A minibinder against dTDP-4-dehydrorhamnose 3,5-epimerase

The surface covered by this binder was a stretch of β-sheet and nearby loops on dTDP-4-dehydrorhamnose 3,5-epimerase from Candidatus Spechtbacteria. It offered an exposed strand edge beside a largely hydrophobic patch. All structures and outcomes here were computed by a structure prediction model, and none was tested experimentally.

Target sequence: MKSYQEIDTPINGVKILLNKVASDNRGHFLDLAETDNPLFKDVKHLHASIATTKHIARGEHYHYKLTENFYVLNGTSLFIMHDFNEDSPTYGKTYALILGDGKEKPNTNLETYYIGEGQLAQISISPKIYHAFWPLTDDDAVIFVTGNTGYDAQDYGKPKIEEIPGAVEILKQHGIT

Starting binder, 63 residues: MKVWIFYSDDGTIYILVDKIIIRMLTSSAKNSSSLSDEAIEALFDADDEEEARQALRDAGINV

Here is the predicted structure of the unmutated complex.
Amino acid sequence: MKSYQEIDTPINGVKILLNKVASDNRGHFLDLAETDNPLFKDVKHLHASIATTKHIARGEHYHYKLTENFYVLNGTSLFIMHDFNEDSPTYGKTYALILGDGKEKPNTNLETYYIGEGQLAQISISPKIYHAFWPLTDDDAVIFVTGNTGYDAQDYGKPKIEEIPGAVEILKQHGIT
Amino acid sequence: MKVWIFYSDDGTIYILVDKIIIRMLTSSAKNSSSLSDEAIEALFDADDEEEARQALRDAGINV
């Protein structure tokens, strides 16, 4: 049995992986060191994004070479992604979802994934996929990010949010102006 | 809220965020054993970073 379930998204370069976790009444344990999940064979760096103020954007870019995995470990965050890869069959698509810890659940029509019931969600984002994220709740948003390359200042594209079809409307629907 | 990150000299990283423990390898790590149930329990029970570090050390993990 695989240690994860893969969920297709409208964007070819974006995958959602529901990782199996060992859970009891005290918490959750995720062993990515012994996983058959292929996205962890090439981890070159790890960082944490800890946001103390809701509705302030993080990310707001795409990478030319870096593939990243995102994990929401505390709080609830809205992710907006857009495919800038002109070679992709889904070029020009926008996709949004919510990841969170389940303590506060926003009223939304977006797909949502929360920690629990033996699972912890991960978003894998390939090169040329714009991604930005906003905390939706007052508690600290703790997001862990792993990547398959080291830092490279030349690896960034930074389109403005107004260039992302549908993004401003999605933000307004979630109280972000 | 507790957000603790430990790097072991065998290339393993342990991330503790409240009620979540994540164990992962860097690309250079090899032949690492998973945490025992006793070690996991001790990590969940840790009240501060020093206790969590000691729980890992008690499990034979050099952090």

The binder's third strand paired with the target's edge around H28 to L32, while its first two strands lay against target L46, L73, V142 and F144. Its first helix reached target R26 to F29. Each round made one substitution in the baseline, the best design up to that point.

Round 1. The binder was changed by I21F, and predicted binding weakened. In the third strand, phenylalanine kept isoleucine's backbone hydrogen bonds to target H28 and L30 and its contact with F29. However, binder L35 lost target F29, and binder R23 and S34 lost contacts with target D31. The larger ring may have crowded its neighbors.

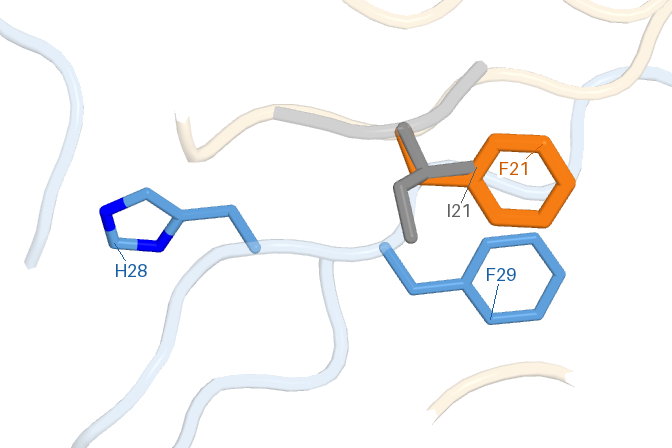
I21F beside target H28 and F29, with the old side chain gray, the new one orange and target residues blue. Throughout, dashed lines are the polar contacts of just the one model drawn; a bond that most other predictions lack is treated as absent in the text.

Round 2. Here is what I40F did: it lowered predicted affinity. This position in the first helix touched target F29 before and after, but binder L35, S34 and F44 lost contacts with target F29, D31 and H28, respectively. Extra bulk again seemed to unsettle the surrounding packing.

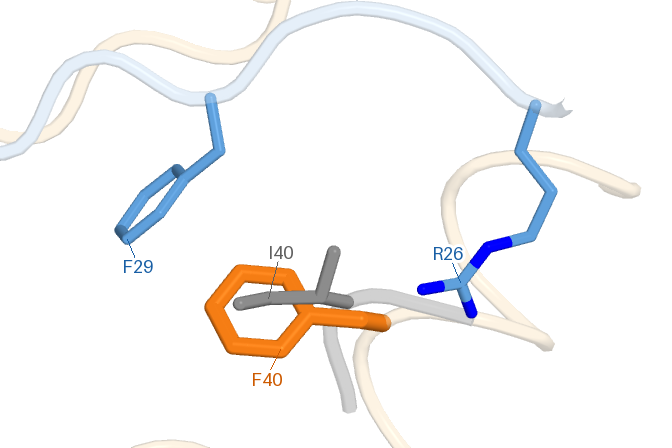
I40F with target R26 and F29.

Round 3. Per the model, L16I enhanced recognition of the target. Neither leucine nor isoleucine made a lasting target contact from this position in the second strand, so contacts did not explain the gain. Isoleucine branches at the β-carbon and favors strands, so it may have steadied the binder's own sheet. L16I entered the baseline.

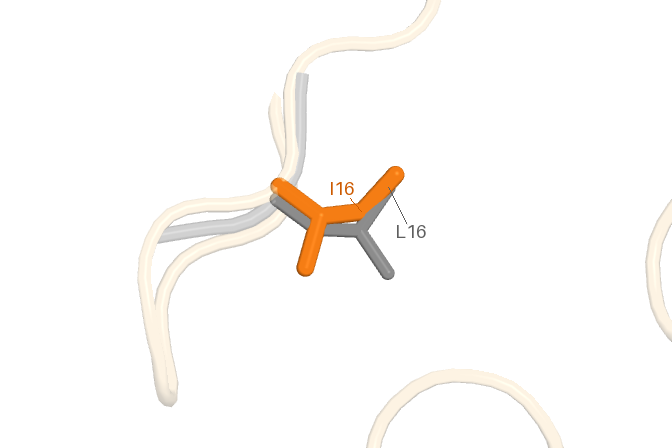
L16I, with no target residue near enough to be drawn.

Round 4. The V17I variant came out far lower in predicted affinity. Valine in the second strand had nestled against target L73, V142 and F144, whereas isoleucine reached only L73. A new hydrogen bond between binder S34 and target E34 did not compensate. The site apparently had no room for one more carbon.

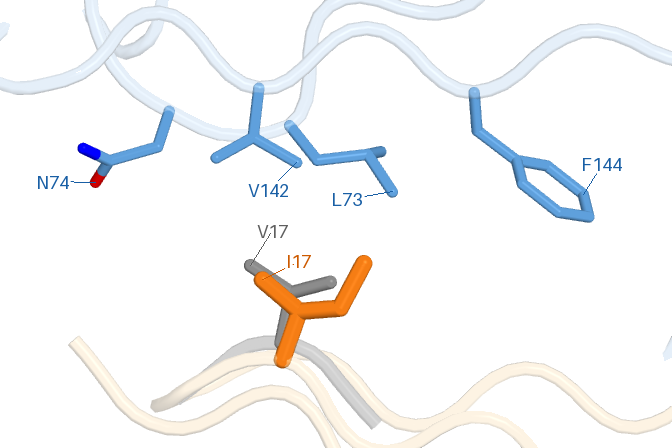
V17I among target L73, N74, V142 and F144.

Round 5. With S27E, predicted binding was impaired. Serine, in the loop after the third strand, had rested against target D42, while glutamate found no stable partner. A longer, negatively charged side chain was plausibly a poor fit beside that aspartate.

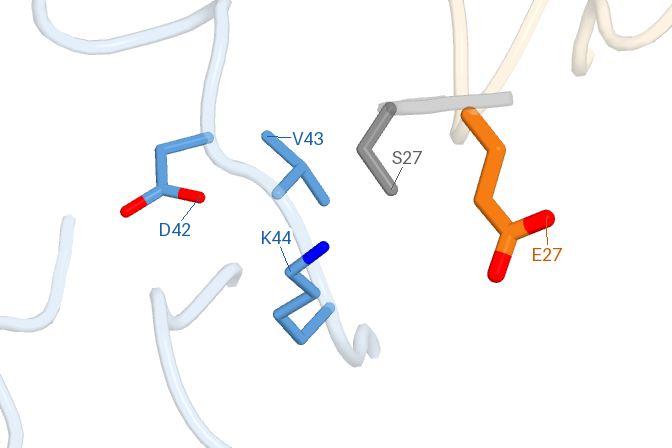
S27E near target D42, V43 and K44.

Round 6. R23A cut predicted affinity sharply. From the third strand, arginine had touched target F29, D31 and A33, formed a salt bridge with D31, and made backbone hydrogen bonds to L30, L32 and A33. With alanine, the model could not place the binder reliably. Alanine can make the same backbone bonds, so the missing side chain was the likely cause.

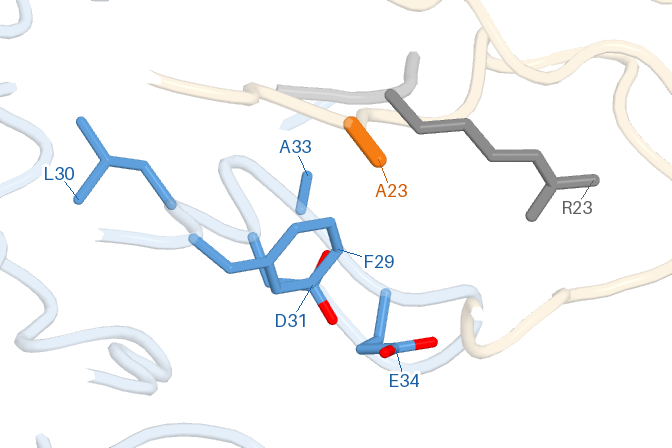
R23A with target F29, L30, D31, A33 and E34.

Round 7. According to the model, R23M severely impaired recognition. Methionine restored much of arginine's length, yet again no dependable binding arrangement emerged. Together with the alanine result, this suggested that the charged tip, which paired with target D31, supplied something a nonpolar chain could not.

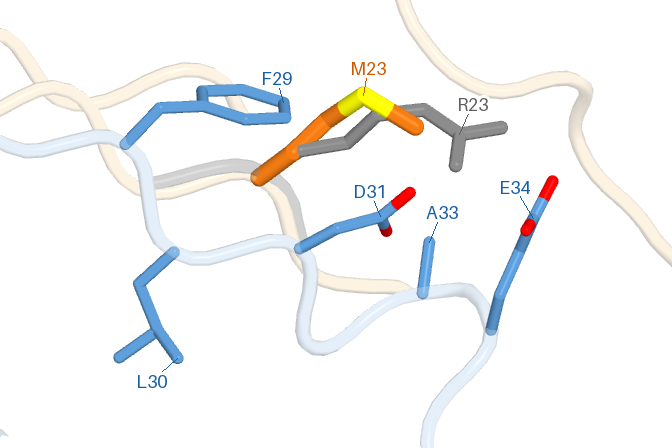
R23M with target F29, L30, D31, A33 and E34.

Round 8. The L25P variant ranked higher in predicted affinity. At the end of the third strand, leucine had touched only target A33; proline kept that contact and added L32 and F40. Proline often disrupts the middle of a strand, but at its end the compact, rigid ring may have fixed a well-fitting backbone shape. L25P joined L16I in the baseline.

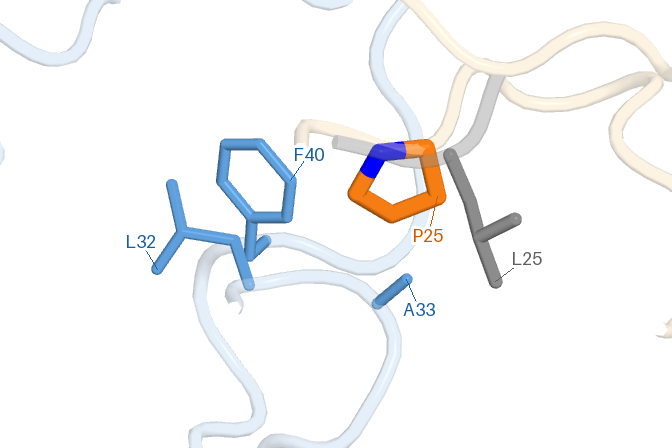
L25P beside target L32, A33 and F40.

Round 9. The next substitution was L35Y, and predicted binding declined. Like leucine, tyrosine touched target F29 from the loop before the first helix. However, binder S34 lost its hydrogen bond to target D31, and binder S27 lost its contact with target D42 and a hydrogen bond to the V43 backbone. The larger ring probably shifted the loop.

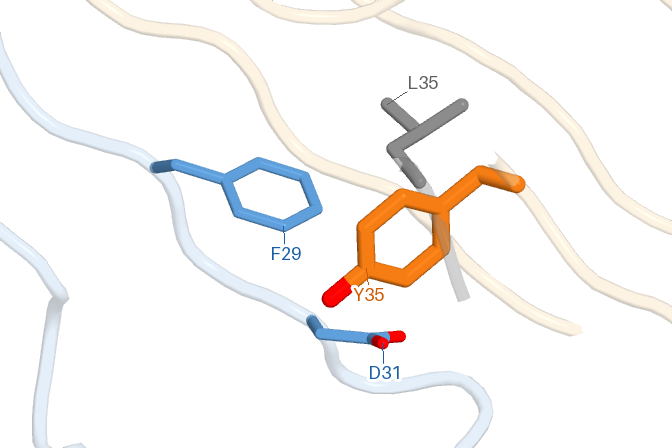
L35Y with target F29 and D31.

Round 10. The effect of I15L was a drop in predicted affinity. Isoleucine in the second strand had spanned target L46 and F144; leucine kept only F144. Binder V3, I5 and V17 all lost F144, although binder M24 gained it. Since the two side chains are isomers, shape seemed to matter beyond hydrophobicity alone.

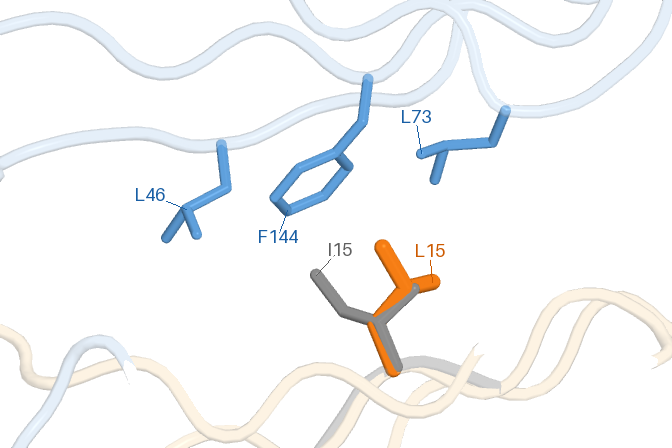
I15L with target L46, L73 and F144.

Round 11. In the model, S27R greatly weakened recognition. In this baseline, serine touched target D42 and hydrogen-bonded to the V43 backbone through both its side chain and main chain. Arginine traded these for a salt bridge with D42 and a hydrogen bond to the backbone of target N148, while approaching the positive target K44. Binder D45 also gained a salt bridge with target R26. As long side chains of both charges had fared worse, serine's small size and hydroxyl probably suited this spot.

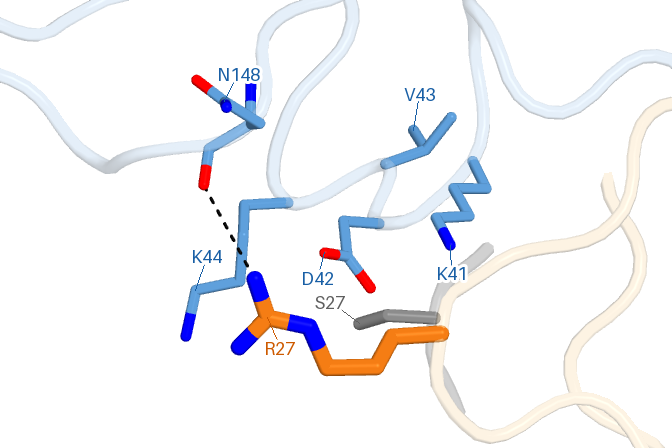
S27R with target K41, D42, V43, K44 and N148.

Round 12. The I21Q variant fell far below the baseline in predicted affinity. Glutamine preserved the backbone bonds to target H28 and L30 and still touched F29, but binder L35 lost target F29 and binder F44 lost target H28. Both replacements at this position had cost the L35 contact, suggesting that isoleucine's compact, nonpolar shape organized its neighbors.

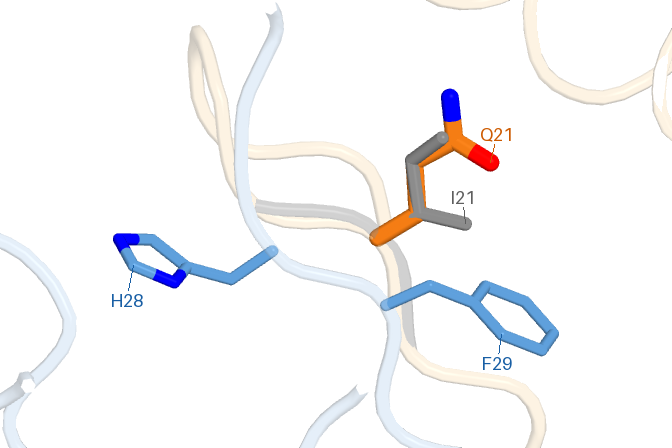
I21Q beside target H28 and F29.

Round 13. V17I was introduced again, now alongside L25P, and predicted binding was heavily impaired. Isoleucine once more kept target L73 but lost V142 and F144. Binder V3 and I5 also lost F144, and binder M1 lost target D140. A similar result in two backgrounds supported the idea of a tight, valine-sized space.

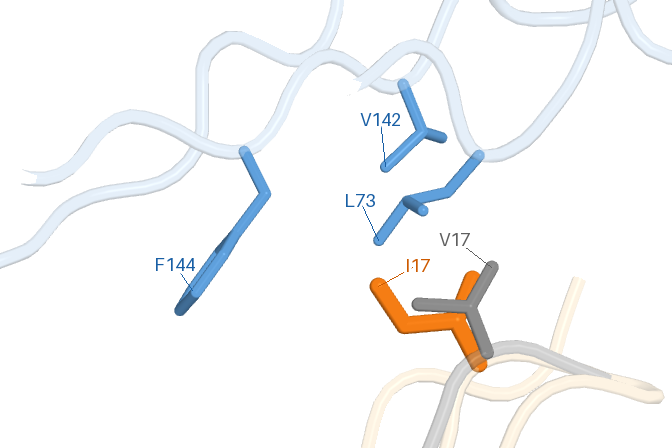
V17I with target L73, V142 and F144.

Round 14. I20K lowered predicted affinity by a wide margin. At the start of the third strand, isoleucine had leaned on target L73. Lysine kept that contact, touched target H28, and hydrogen-bonded to N74 and the L73 backbone, but came close to the like-charged target K103. Binder K19 and E41 lost their packing against target R26, while binder D45 gained a salt bridge to it. Repulsion and the cost of partly burying a charge may have outweighed the new bonds.

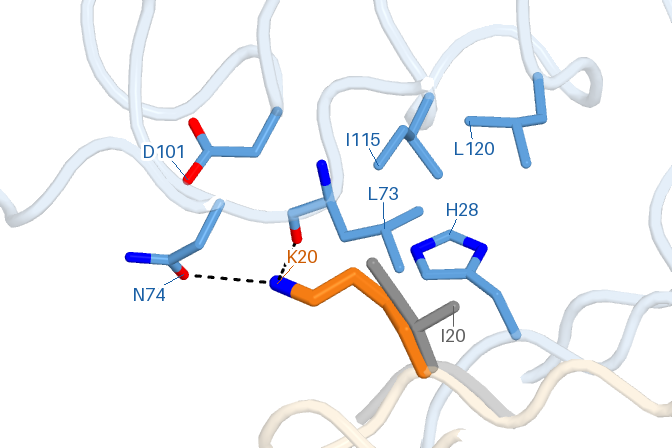
I20K with target H28, L73, N74, D101, I115 and L120.

Round 15. By the model's estimate, K19Q impaired recognition. In the loop before the third strand, glutamine retained lysine's contact with target R26 and its backbone bond to H28, and added a hydrogen bond to the R26 backbone. Only the contact between binder M1 and target D140 disappeared, so the contacts offered no clear explanation.

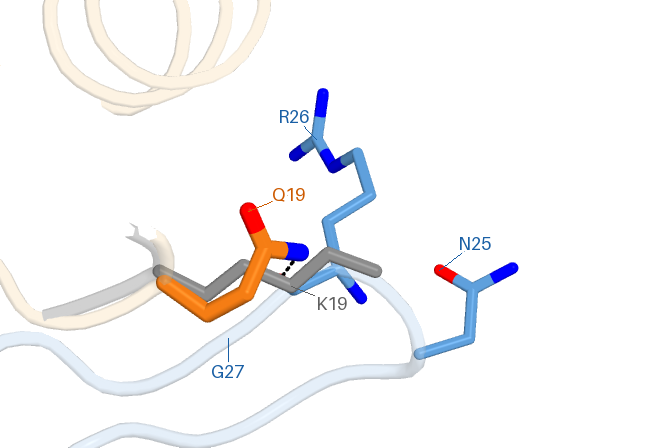
K19Q near target N25, R26 and G27.

Round 16. The I40S variant was computed to bind far more weakly. Serine gave up isoleucine's contact with target F29, and binder S27 lost a hydrogen bond to the backbone of target V43. With phenylalanine also disfavored, this helix position seemed to need a medium-sized nonpolar side chain.

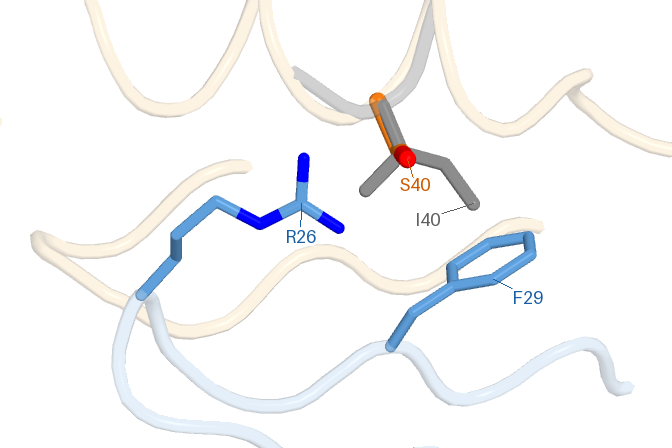
I40S with target R26 and F29.

The best design carried L16I and L25P. It ranked far above the start in predicted binding, and its interface was modelled with confidence.

Final binder: MKVWIFYSDDGTIYIIVDKIIIRMPTSSAKNSSSLSDEAIEALFDADDEEEARQALRDAGINV

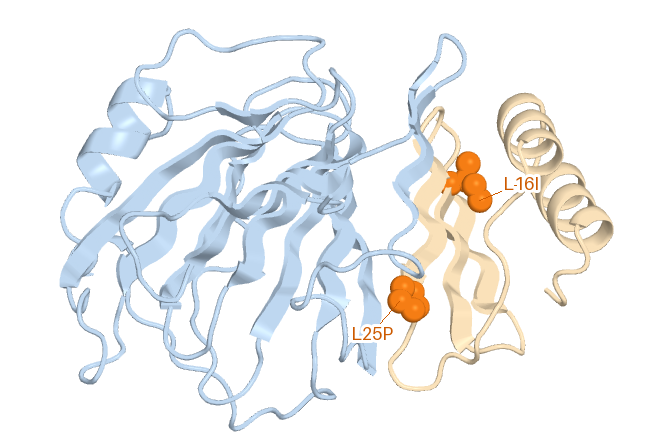
The final complex, with the target pale blue, the binder pale orange and the side chains that differ from the start as orange spheres.

For this target, the predictions favored a binder strand paired along the H28 to A33 edge, with arginine at binder position 23 to meet target D31 and E34. Proline at position 25 suited target L32, A33 and F40. Target F29 was best served by medium-sized aliphatic side chains, binder I21, L35 and I40. The patch of target L46, L73, V142 and F144 favored the particular shapes of binder I15, V17 and I20. Small, polar binder S27 suited the target loop at D42 and V43. Binder K19 was preferred to glutamine, and I16 to leucine, for reasons the contacts left open.

The predictions argued against aromatic rings at binder positions 21, 35 and 40, polar replacements at 20, 21 and 40, long charged side chains at 27, and the loss of R23. Even conservative swaps at 15 and 17 were disfavored, and added hydrogen bonds or salt bridges did not make up for disturbed packing.